# Nanobody design against a DUF1905 domain-containing protein from Actinomycetes

Target sequence: MAEFEVDAPLWLTDNGSWVFLSLPFDLADEIDDLTRGRQGGFGSVRVEVTLGPSTWRTSLFPAKAQETYVLPVKKAVRTAAGVAPGDVVHVRLRLVDA

Starting nanobody, numbered sequentially along the chain: QVQLQESGGGVVGPGGSLRLACAFSGRIDSSLIMAWFRQTPGEERDFVAAIDGKGTTTSYGDFVEGRFTITRDNAKNTVNLQMNFLKPEDTADYYCAAIRAGGNPFEPAYWGQGTQVTVSS

A model of the two together, with the target as the first chain:
């Protein structure tokens, strides 16, 4: 069961609807290798994420503009951890069914 | 220029089924991904399901747990969401959306007006 740690900034989409974290390119390549043939639709990868006091399941999605996977970070998680767009956060990712 | 219109929402008991439909009009590029999102008051919209332009690639939100099926009929310019085994937590406004190919899947180019689904005992 593969597990990774990421430090990266949260960023807000241009229309203000979503907050994401972009994965480093080398981690994205490793995740691609580990999930080959087992990805969900549109190249998505199911993960369990830990950020501060929150642990939840979601999917990483490949995003062409960022040239990597993006991780959505919902409002409840941000509020519980006291973080906002622009902040660098530490997340732990575990591949689900990898 | 592109219009999306949802229908099929309503009130059902737990374990019930609903079939949502989204009719789309205007200039729809066949590369557009069609999707459903849902929203409860005070929360961000949550991803439910997506289907590619050919109708062959699908993706579902984790909470769907095999209960919903998205389909697309390009001849009729519709996308449907079959929702089975509905639970009270599925209560939300459901929105149809269109996403540009290669774009961020959480930044749709077009949104519908929404249709309410209420699951109550």
């Amino acid at each position: 069961m593969a597990e990774f740690e990421v430090d990266a900034p949260l960023w807000l989409t241009d229309n203000g609807s979503w907050v994401f974290l972009s994965l480093p390119f080398d981690l994205a390549d490793e995740i691609d290798d580990l999930t080959r043939g087992r990805q969900g639709g549109f190249g998505s990868v199911r993960v369990e994420v830990t950020l501060g006091p929150s642990t939840w399941r979601t999917s990483l999605f490949p995003a062409k503009a960022q040239e990597t996977y993006v991780l959505p970070v919902k409002k409840a998680v941000r509020t519980a951890a006291g973080v906002a767009p622009g902040d660098v956060v530490h997340v732990r990712l575990r591949l689900v069914d990898a | 220029q592109v219009q999306l219109q949802e229908s099929g929402g309503g009130v059902v008991g737990p374990g019930g089924s609903l079939r949502l439909a989204c009719a789309f009009s205007g200039r729809i590029d066949s590369s557009l991904i069609m999707a459903w999102f849902r929203q409860t008051p005070g929360e961000e919209r949550d991803f439910v399901a997506a289907i590619d332009g050919k109708g062959t690639t699908t993706s579902y939100g984790d909470f769907v747990e095999g209960r919903f099926t998205i389909t697309r009929d390009n001849a009729k310019n519709t996308v449907n969401l079959q929702m089975n085994f509905l639970k009270p937590e599925d209560t939300a406004d459901y929105y149809c959306a269109a996403i540009r190919a290669g774009g961020n899947p959480f930044e749709p180019a077009y949104w519908g007006q929404g249709t309410q689904v209420t699951v109550s005992s």

All structures and effects on binding described here were computed, and none has been tested experimentally.

## Step 1: S59Y + F106T

With S59Y + F106T, predicted binding was essentially unchanged. In CDR2, Y59 traded serine's contact with target G41 for target S44 and F61, kept F42 and hydrogen-bonded to the target's own S59. In CDR3, F106 had lain against target W18, F20, F61 and P72, whereas threonine reached only F20 and F61, keeping the backbone hydrogen bond to W18. Gains and losses may have cancelled, and the starting sequence remained the working design.

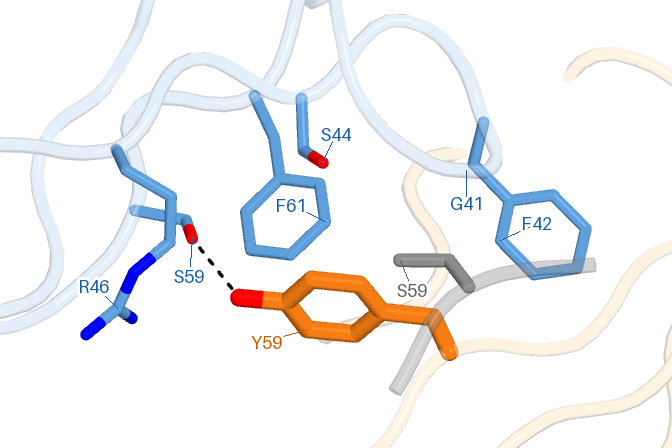
S59Y near target G41, F42, S44 and F61, with the old side chain gray, the new one orange and target residues blue. Throughout, dashed lines are the polar contacts of just the one model drawn; the text follows the consensus of the predictions, so the two can differ.

## Step 2: P105A + F106Y

P105A + F106Y left the expected affinity about the same and was not kept. Alanine touched target F61 as proline had. Y106 preserved phenylalanine's contacts and added a hydrogen bond to the backbone of target S59, with no net benefit to the pair.

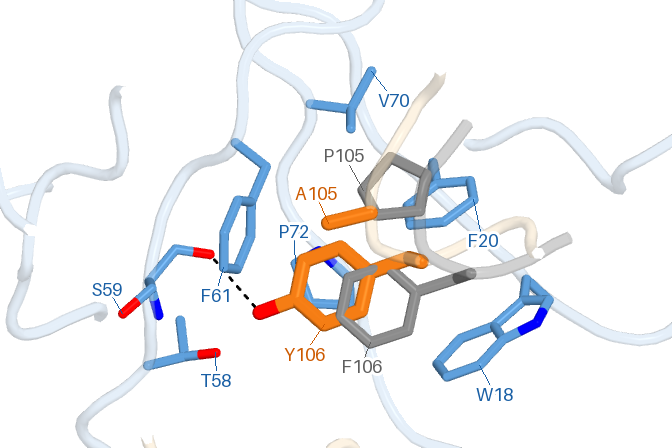
P105A + F106Y beside target W18, F20, F61 and P72.

## Step 3: N104R + F106S

The N104R + F106S variant was far less likely to bind, by the model, and was dropped. N104, in CDR3, had only grazed target F20, but F106 had occupied a largely aromatic patch. The variant could not be placed reliably, so losing the ring and adding a charge both remained possible causes.

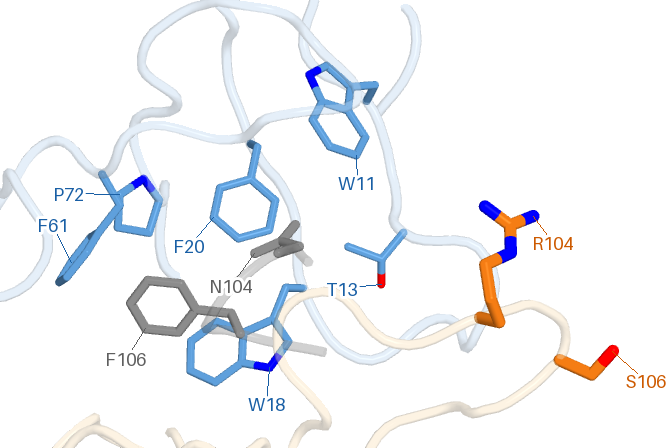
N104R + F106S laid onto the earlier design's pose, near target W18, F20, F61 and P72.

## Step 4: L32Y + F106Y

L32Y + F106Y was expected to enhance affinity greatly and became the working design. Position 32, in CDR1, had no consistent target contact as either residue. Y106 retained phenylalanine's nonpolar contacts but lost the backbone hydrogen bond to target W18, which now bonded to the backbone of framework R45. Binder N104 also met target F61 and hydrogen-bonded to the P62 backbone. The interface seemed to have resettled, though neither replacement could be credited alone.

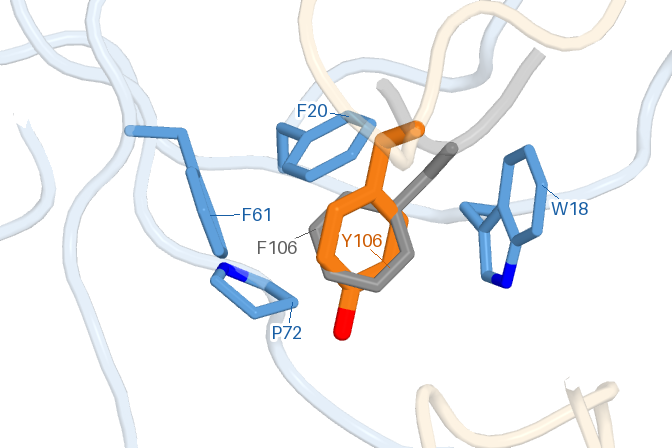
F106Y among target W18, F20, F61 and P72.

## Step 5: Y106V

Y106V made predicted binding much weaker, so tyrosine stayed. Valine touched target F20 and F61 but no longer W18 or P72, and binder R45 lost its hydrogen bond to W18. A short, branched side chain probably could not span the patch.

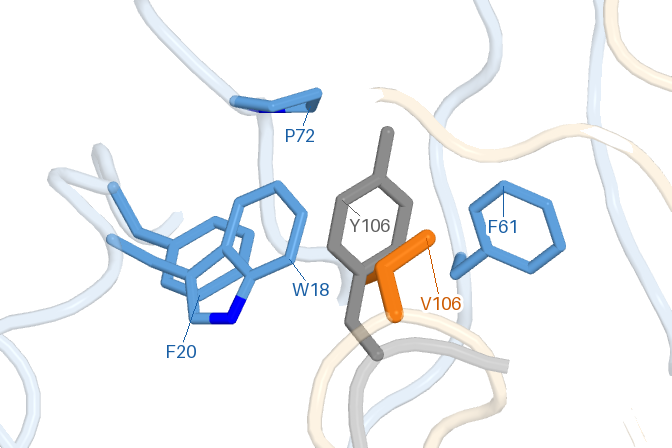
Y106V with target W18, F20, F61 and P72.

## Step 6: Y106I

Y106I was expected to be a far weaker binder and was set aside. Isoleucine regained the backbone hydrogen bond to target W18, yet of tyrosine's partners its side chain kept only F20 and F61. The bond from binder R45 disappeared too. Hydrophobicity alone apparently did not substitute for a flat ring.

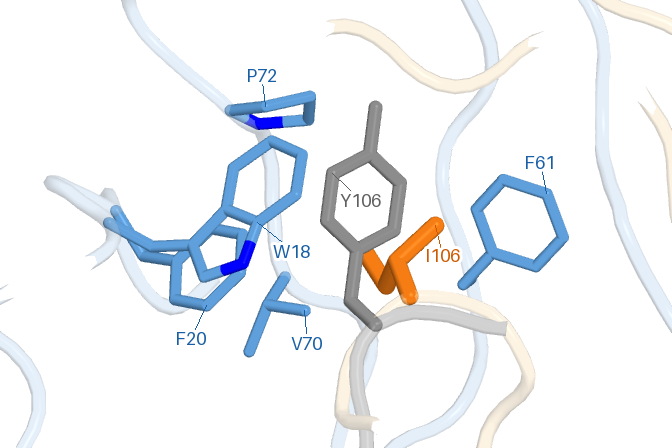
Y106I facing target W18, F20, F61, V70 and P72.

## Step 7: I33Q

I33Q, in CDR1, was expected to reduce affinity and was discarded. Glutamine still touched target F42, but binder T57 lost its contact with that ring. A polar amide was probably a poorer neighbor for phenylalanine than isoleucine had been.

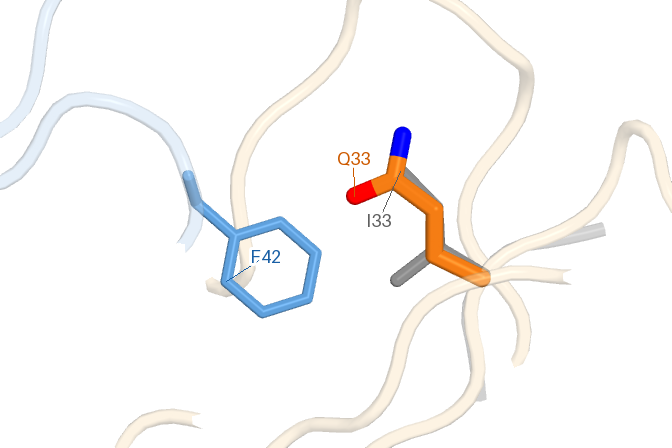
I33Q next to target F42.

## Step 8: S59G

S59G made no appreciable difference to predicted binding, and serine was retained. Serine had rested against target G41 and F42, while glycine merely brushed F42, suggesting that this side chain contributed little.

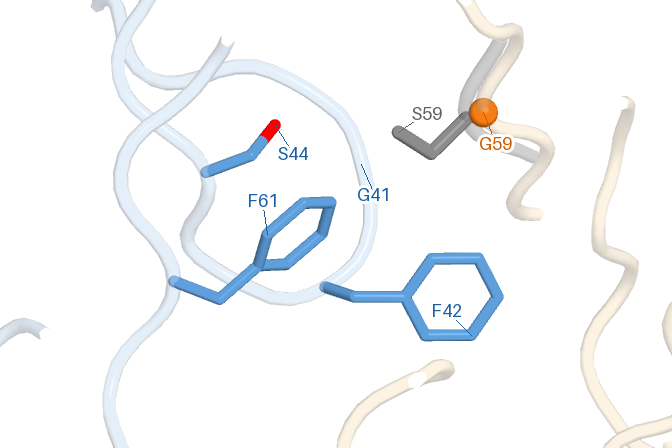
S59G near target G41, F42, S44 and F61.

## Step 9: T58S

Predicted binding fell sharply with T58S, which was rejected. Both residues lay at the fringe of target G41 and F42, and neighboring binder T57 lost its F42 contact. Threonine's branching may have steadied CDR2, but the contacts hardly explained so large an effect.

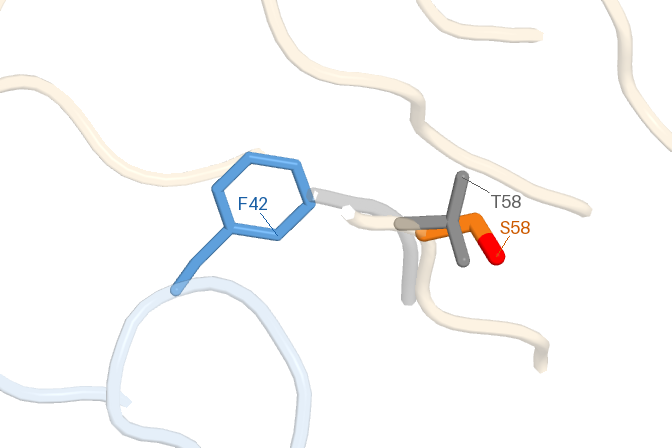
T58S near target F42.

## Step 10: I51D + P105V

I51D + P105V was much less likely to bind, by the model, and went no further. Position 51, in CDR2, stayed marginal to target F42, and valine kept proline's contacts with F42 and F61. However, binder N104 left target F61 and P62 for A63, and framework G42 lost a backbone hydrogen bond to target K75. Either the new charge or a less constrained CDR3 could have been responsible.

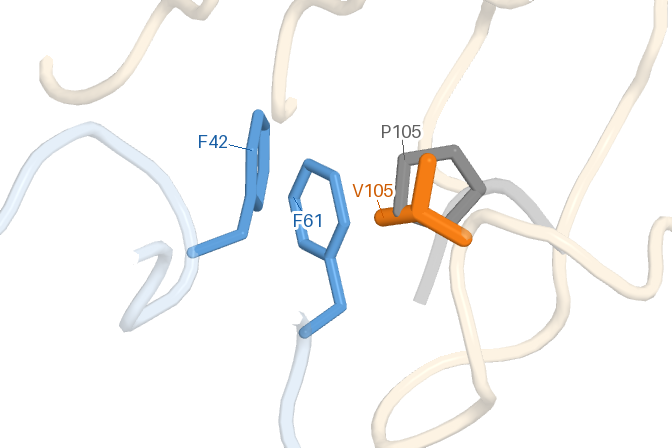
P105V beside target F42 and F61.

## Step 11: N104M

N104M was expected to be a stronger binder and became the working design. Methionine gave up asparagine's hydrogen bond to the target P62 backbone but kept the F61 contact. A flexible, nonpolar side chain plausibly suited that aromatic surface well enough to outweigh the lost bond.

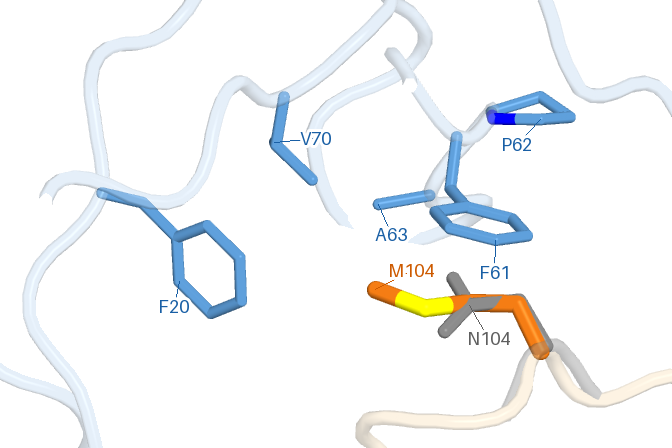
N104M with target F20, F61, P62, A63 and V70.

## Step 12: Y106W

Y106W was expected to reduce affinity substantially and was not adopted. Tryptophan kept target W18, F20 and F61 but reached V70 instead of P72. Binder M104 and F47 both lost F61, and the backbone hydrogen bond to W18 passed from binder R45 to position 106. The larger ring seemed to displace its neighbors.

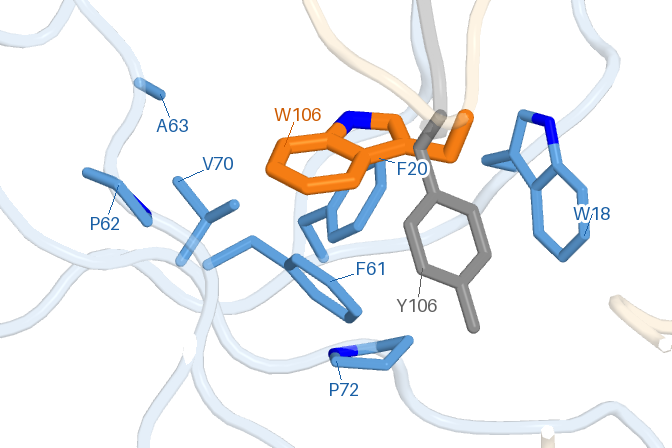
Y106W among target W18, F20, F61, V70 and P72.

## Step 13: A50F + P105R

A50F + P105R made binding far less likely, by the model, and was abandoned. A50, in CDR2, and P105 had both touched target F42, with P105 also meeting F61. No dependable pose emerged. Crowding around F42 was plausible, though the two replacements could not be separated.

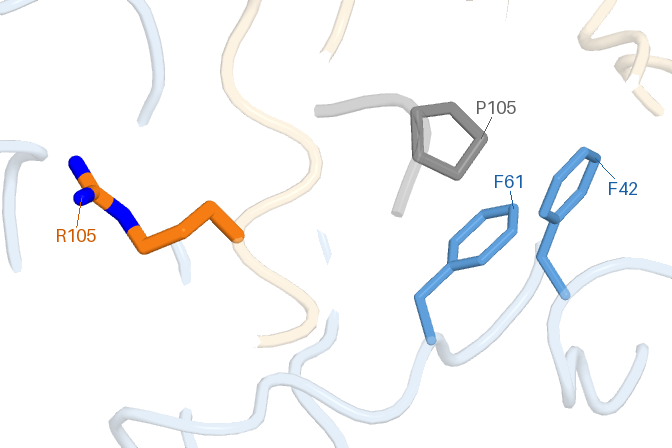
P105R laid onto the earlier design's pose, by target F42 and F61.

## Step 14: M104L

With M104L, predicted binding was much weaker, so methionine stayed. Leucine contacted target W11 and F20 instead of F61, while the binder's framework lost contacts with target W18 and its G42 hydrogen bond to K75. Branched leucine may not have fitted where unbranched methionine did, shifting the pose.

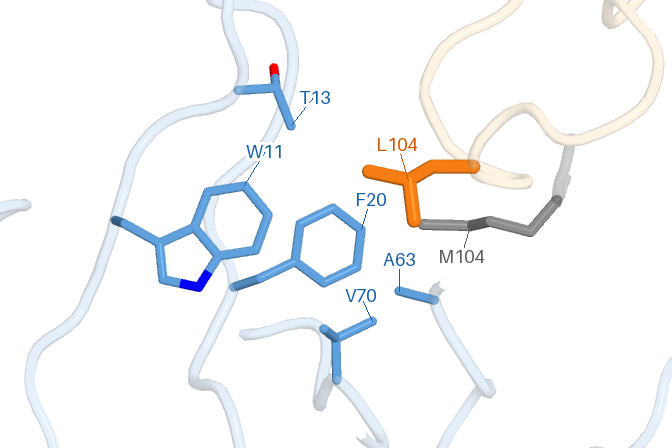
M104L with the old binder laid onto the new pose, near target W11, T13 and F20.

## Step 15: G102R

G102R, in CDR3, gave a far weaker expected binder and was dropped. Glycine had skimmed target K64, and arginine found no lasting partner. The contacts offered little explanation, although the loop may have needed glycine's conformational freedom.

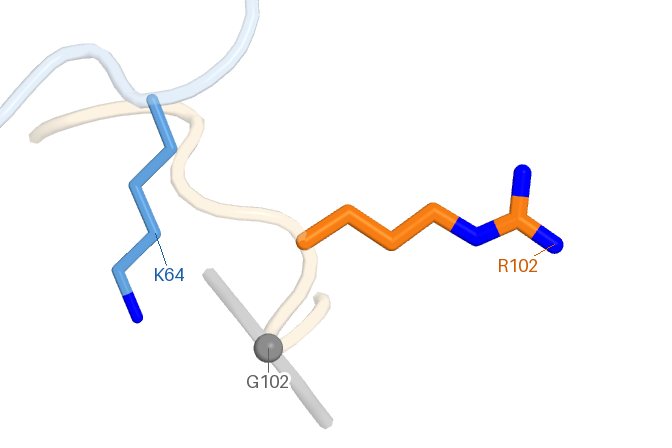
G102R near target K64.

## Step 16: S59G

Tried again, now alongside M104, S59G left predicted binding about level and was not kept. Serine's contacts with target G41 and F42 again shrank to a glancing touch on F42, at no evident cost.

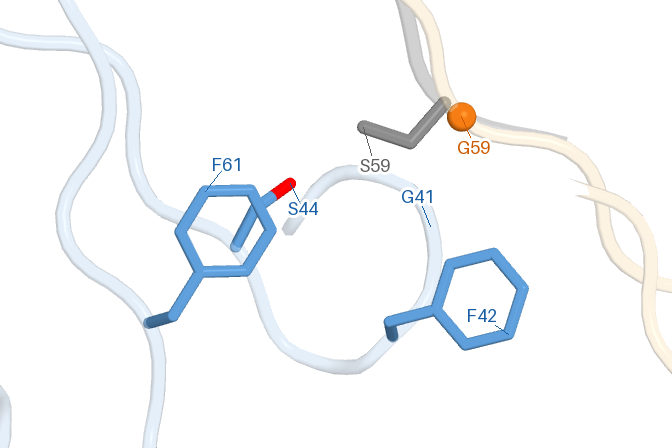
S59G beside target G41, F42, S44 and F61.

## Step 17: Y106V

In the M104 background, Y106V was again expected to reduce affinity greatly and was rejected. This time valine reached target W18, F20 and F61, but still missed P72. Binder R45 and P108 lost their contacts with W18, and F47 lost F61, suggesting that tyrosine also supported the surrounding interface.

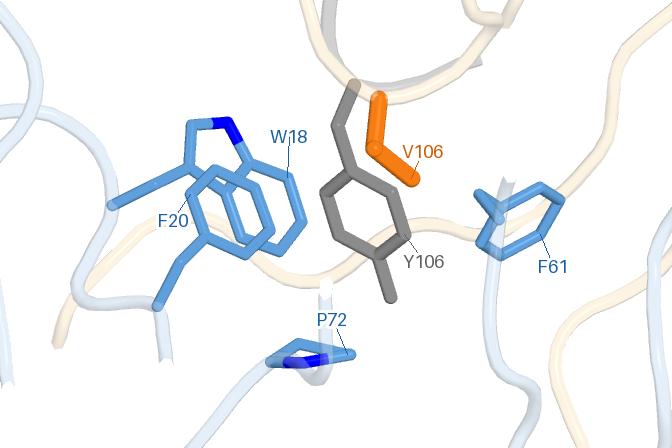
Y106V facing target W18, F20, F61 and P72.

## Step 18: G102A

G102A also weakened predicted binding severely, and glycine was retained. Alanine made no persistent target contact in place of glycine's light touch on K64. Binder F47 and M104 lost target F61, and R45 lost its bond to W18. That even a methyl group was so costly pointed to loop geometry, rather than charge, as the likelier constraint.

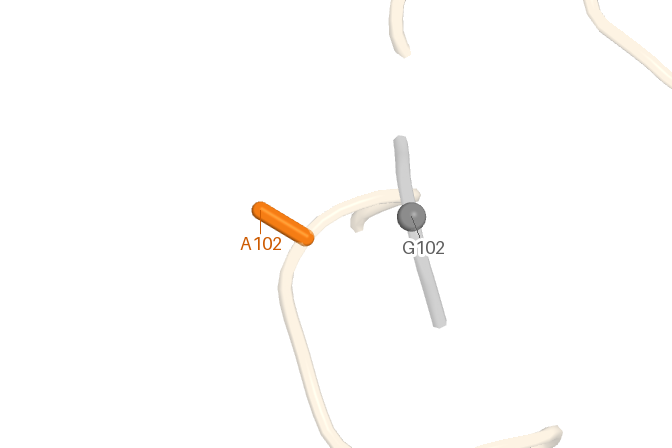
G102A with the old binder laid onto the new pose, and no target residue close enough to be drawn.

## The final design

The best design came from step 11 and carried L32Y + N104M + F106Y. It was expected to be a far stronger binder than the start, and its interface was modelled with confidence.

Final sequence: QVQLQESGGGVVGPGGSLRLACAFSGRIDSSYIMAWFRQTPGEERDFVAAIDGKGTTTSYGDFVEGRFTITRDNAKNTVNLQMNFLKPEDTADYYCAAIRAGGMPYEPAYWGQGTQVTVSS

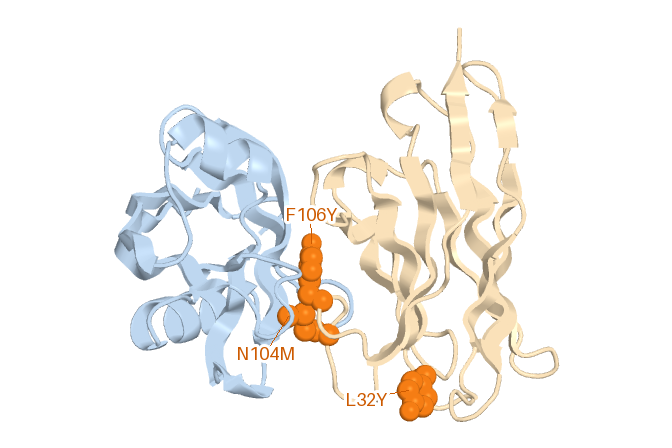
The final complex, with the target pale blue, the binder pale orange and side chains that differ from the start as orange spheres.

## What this target wants from a binder

The predictions favored nonpolar cover for the target's aromatic residues. Binder position 106, against target W18, F20, F61 and P72, did best with a single aromatic ring, tyrosine in the final design. Valine, isoleucine and tryptophan fared poorly, and threonine broke even only in company with S59Y. Beside target F61, methionine at 104 was preferred to asparagine or leucine. Target F42 was cradled by binder I33, A50, D52, T57 and P105, with nonpolar isoleucine favored over glutamine at 33 and nearby S59 dispensable.

The framework also carried much of the modelled interface, though it was never varied. Binder F37, R45 and W111 met target W18, and F47 met F61, while binder E44, D46 and D62 formed salt bridges with target R78, K74 and R46, respectively.

The predictions argued for keeping binder G102 and T58 despite their scant contacts, and for retaining Y32, whose own contribution was never isolated. They disfavored the paired replacements that put arginine at 104 or 105 or aspartate at 51, and changes that pulled the surrounding binder residues away from target W18 and F61.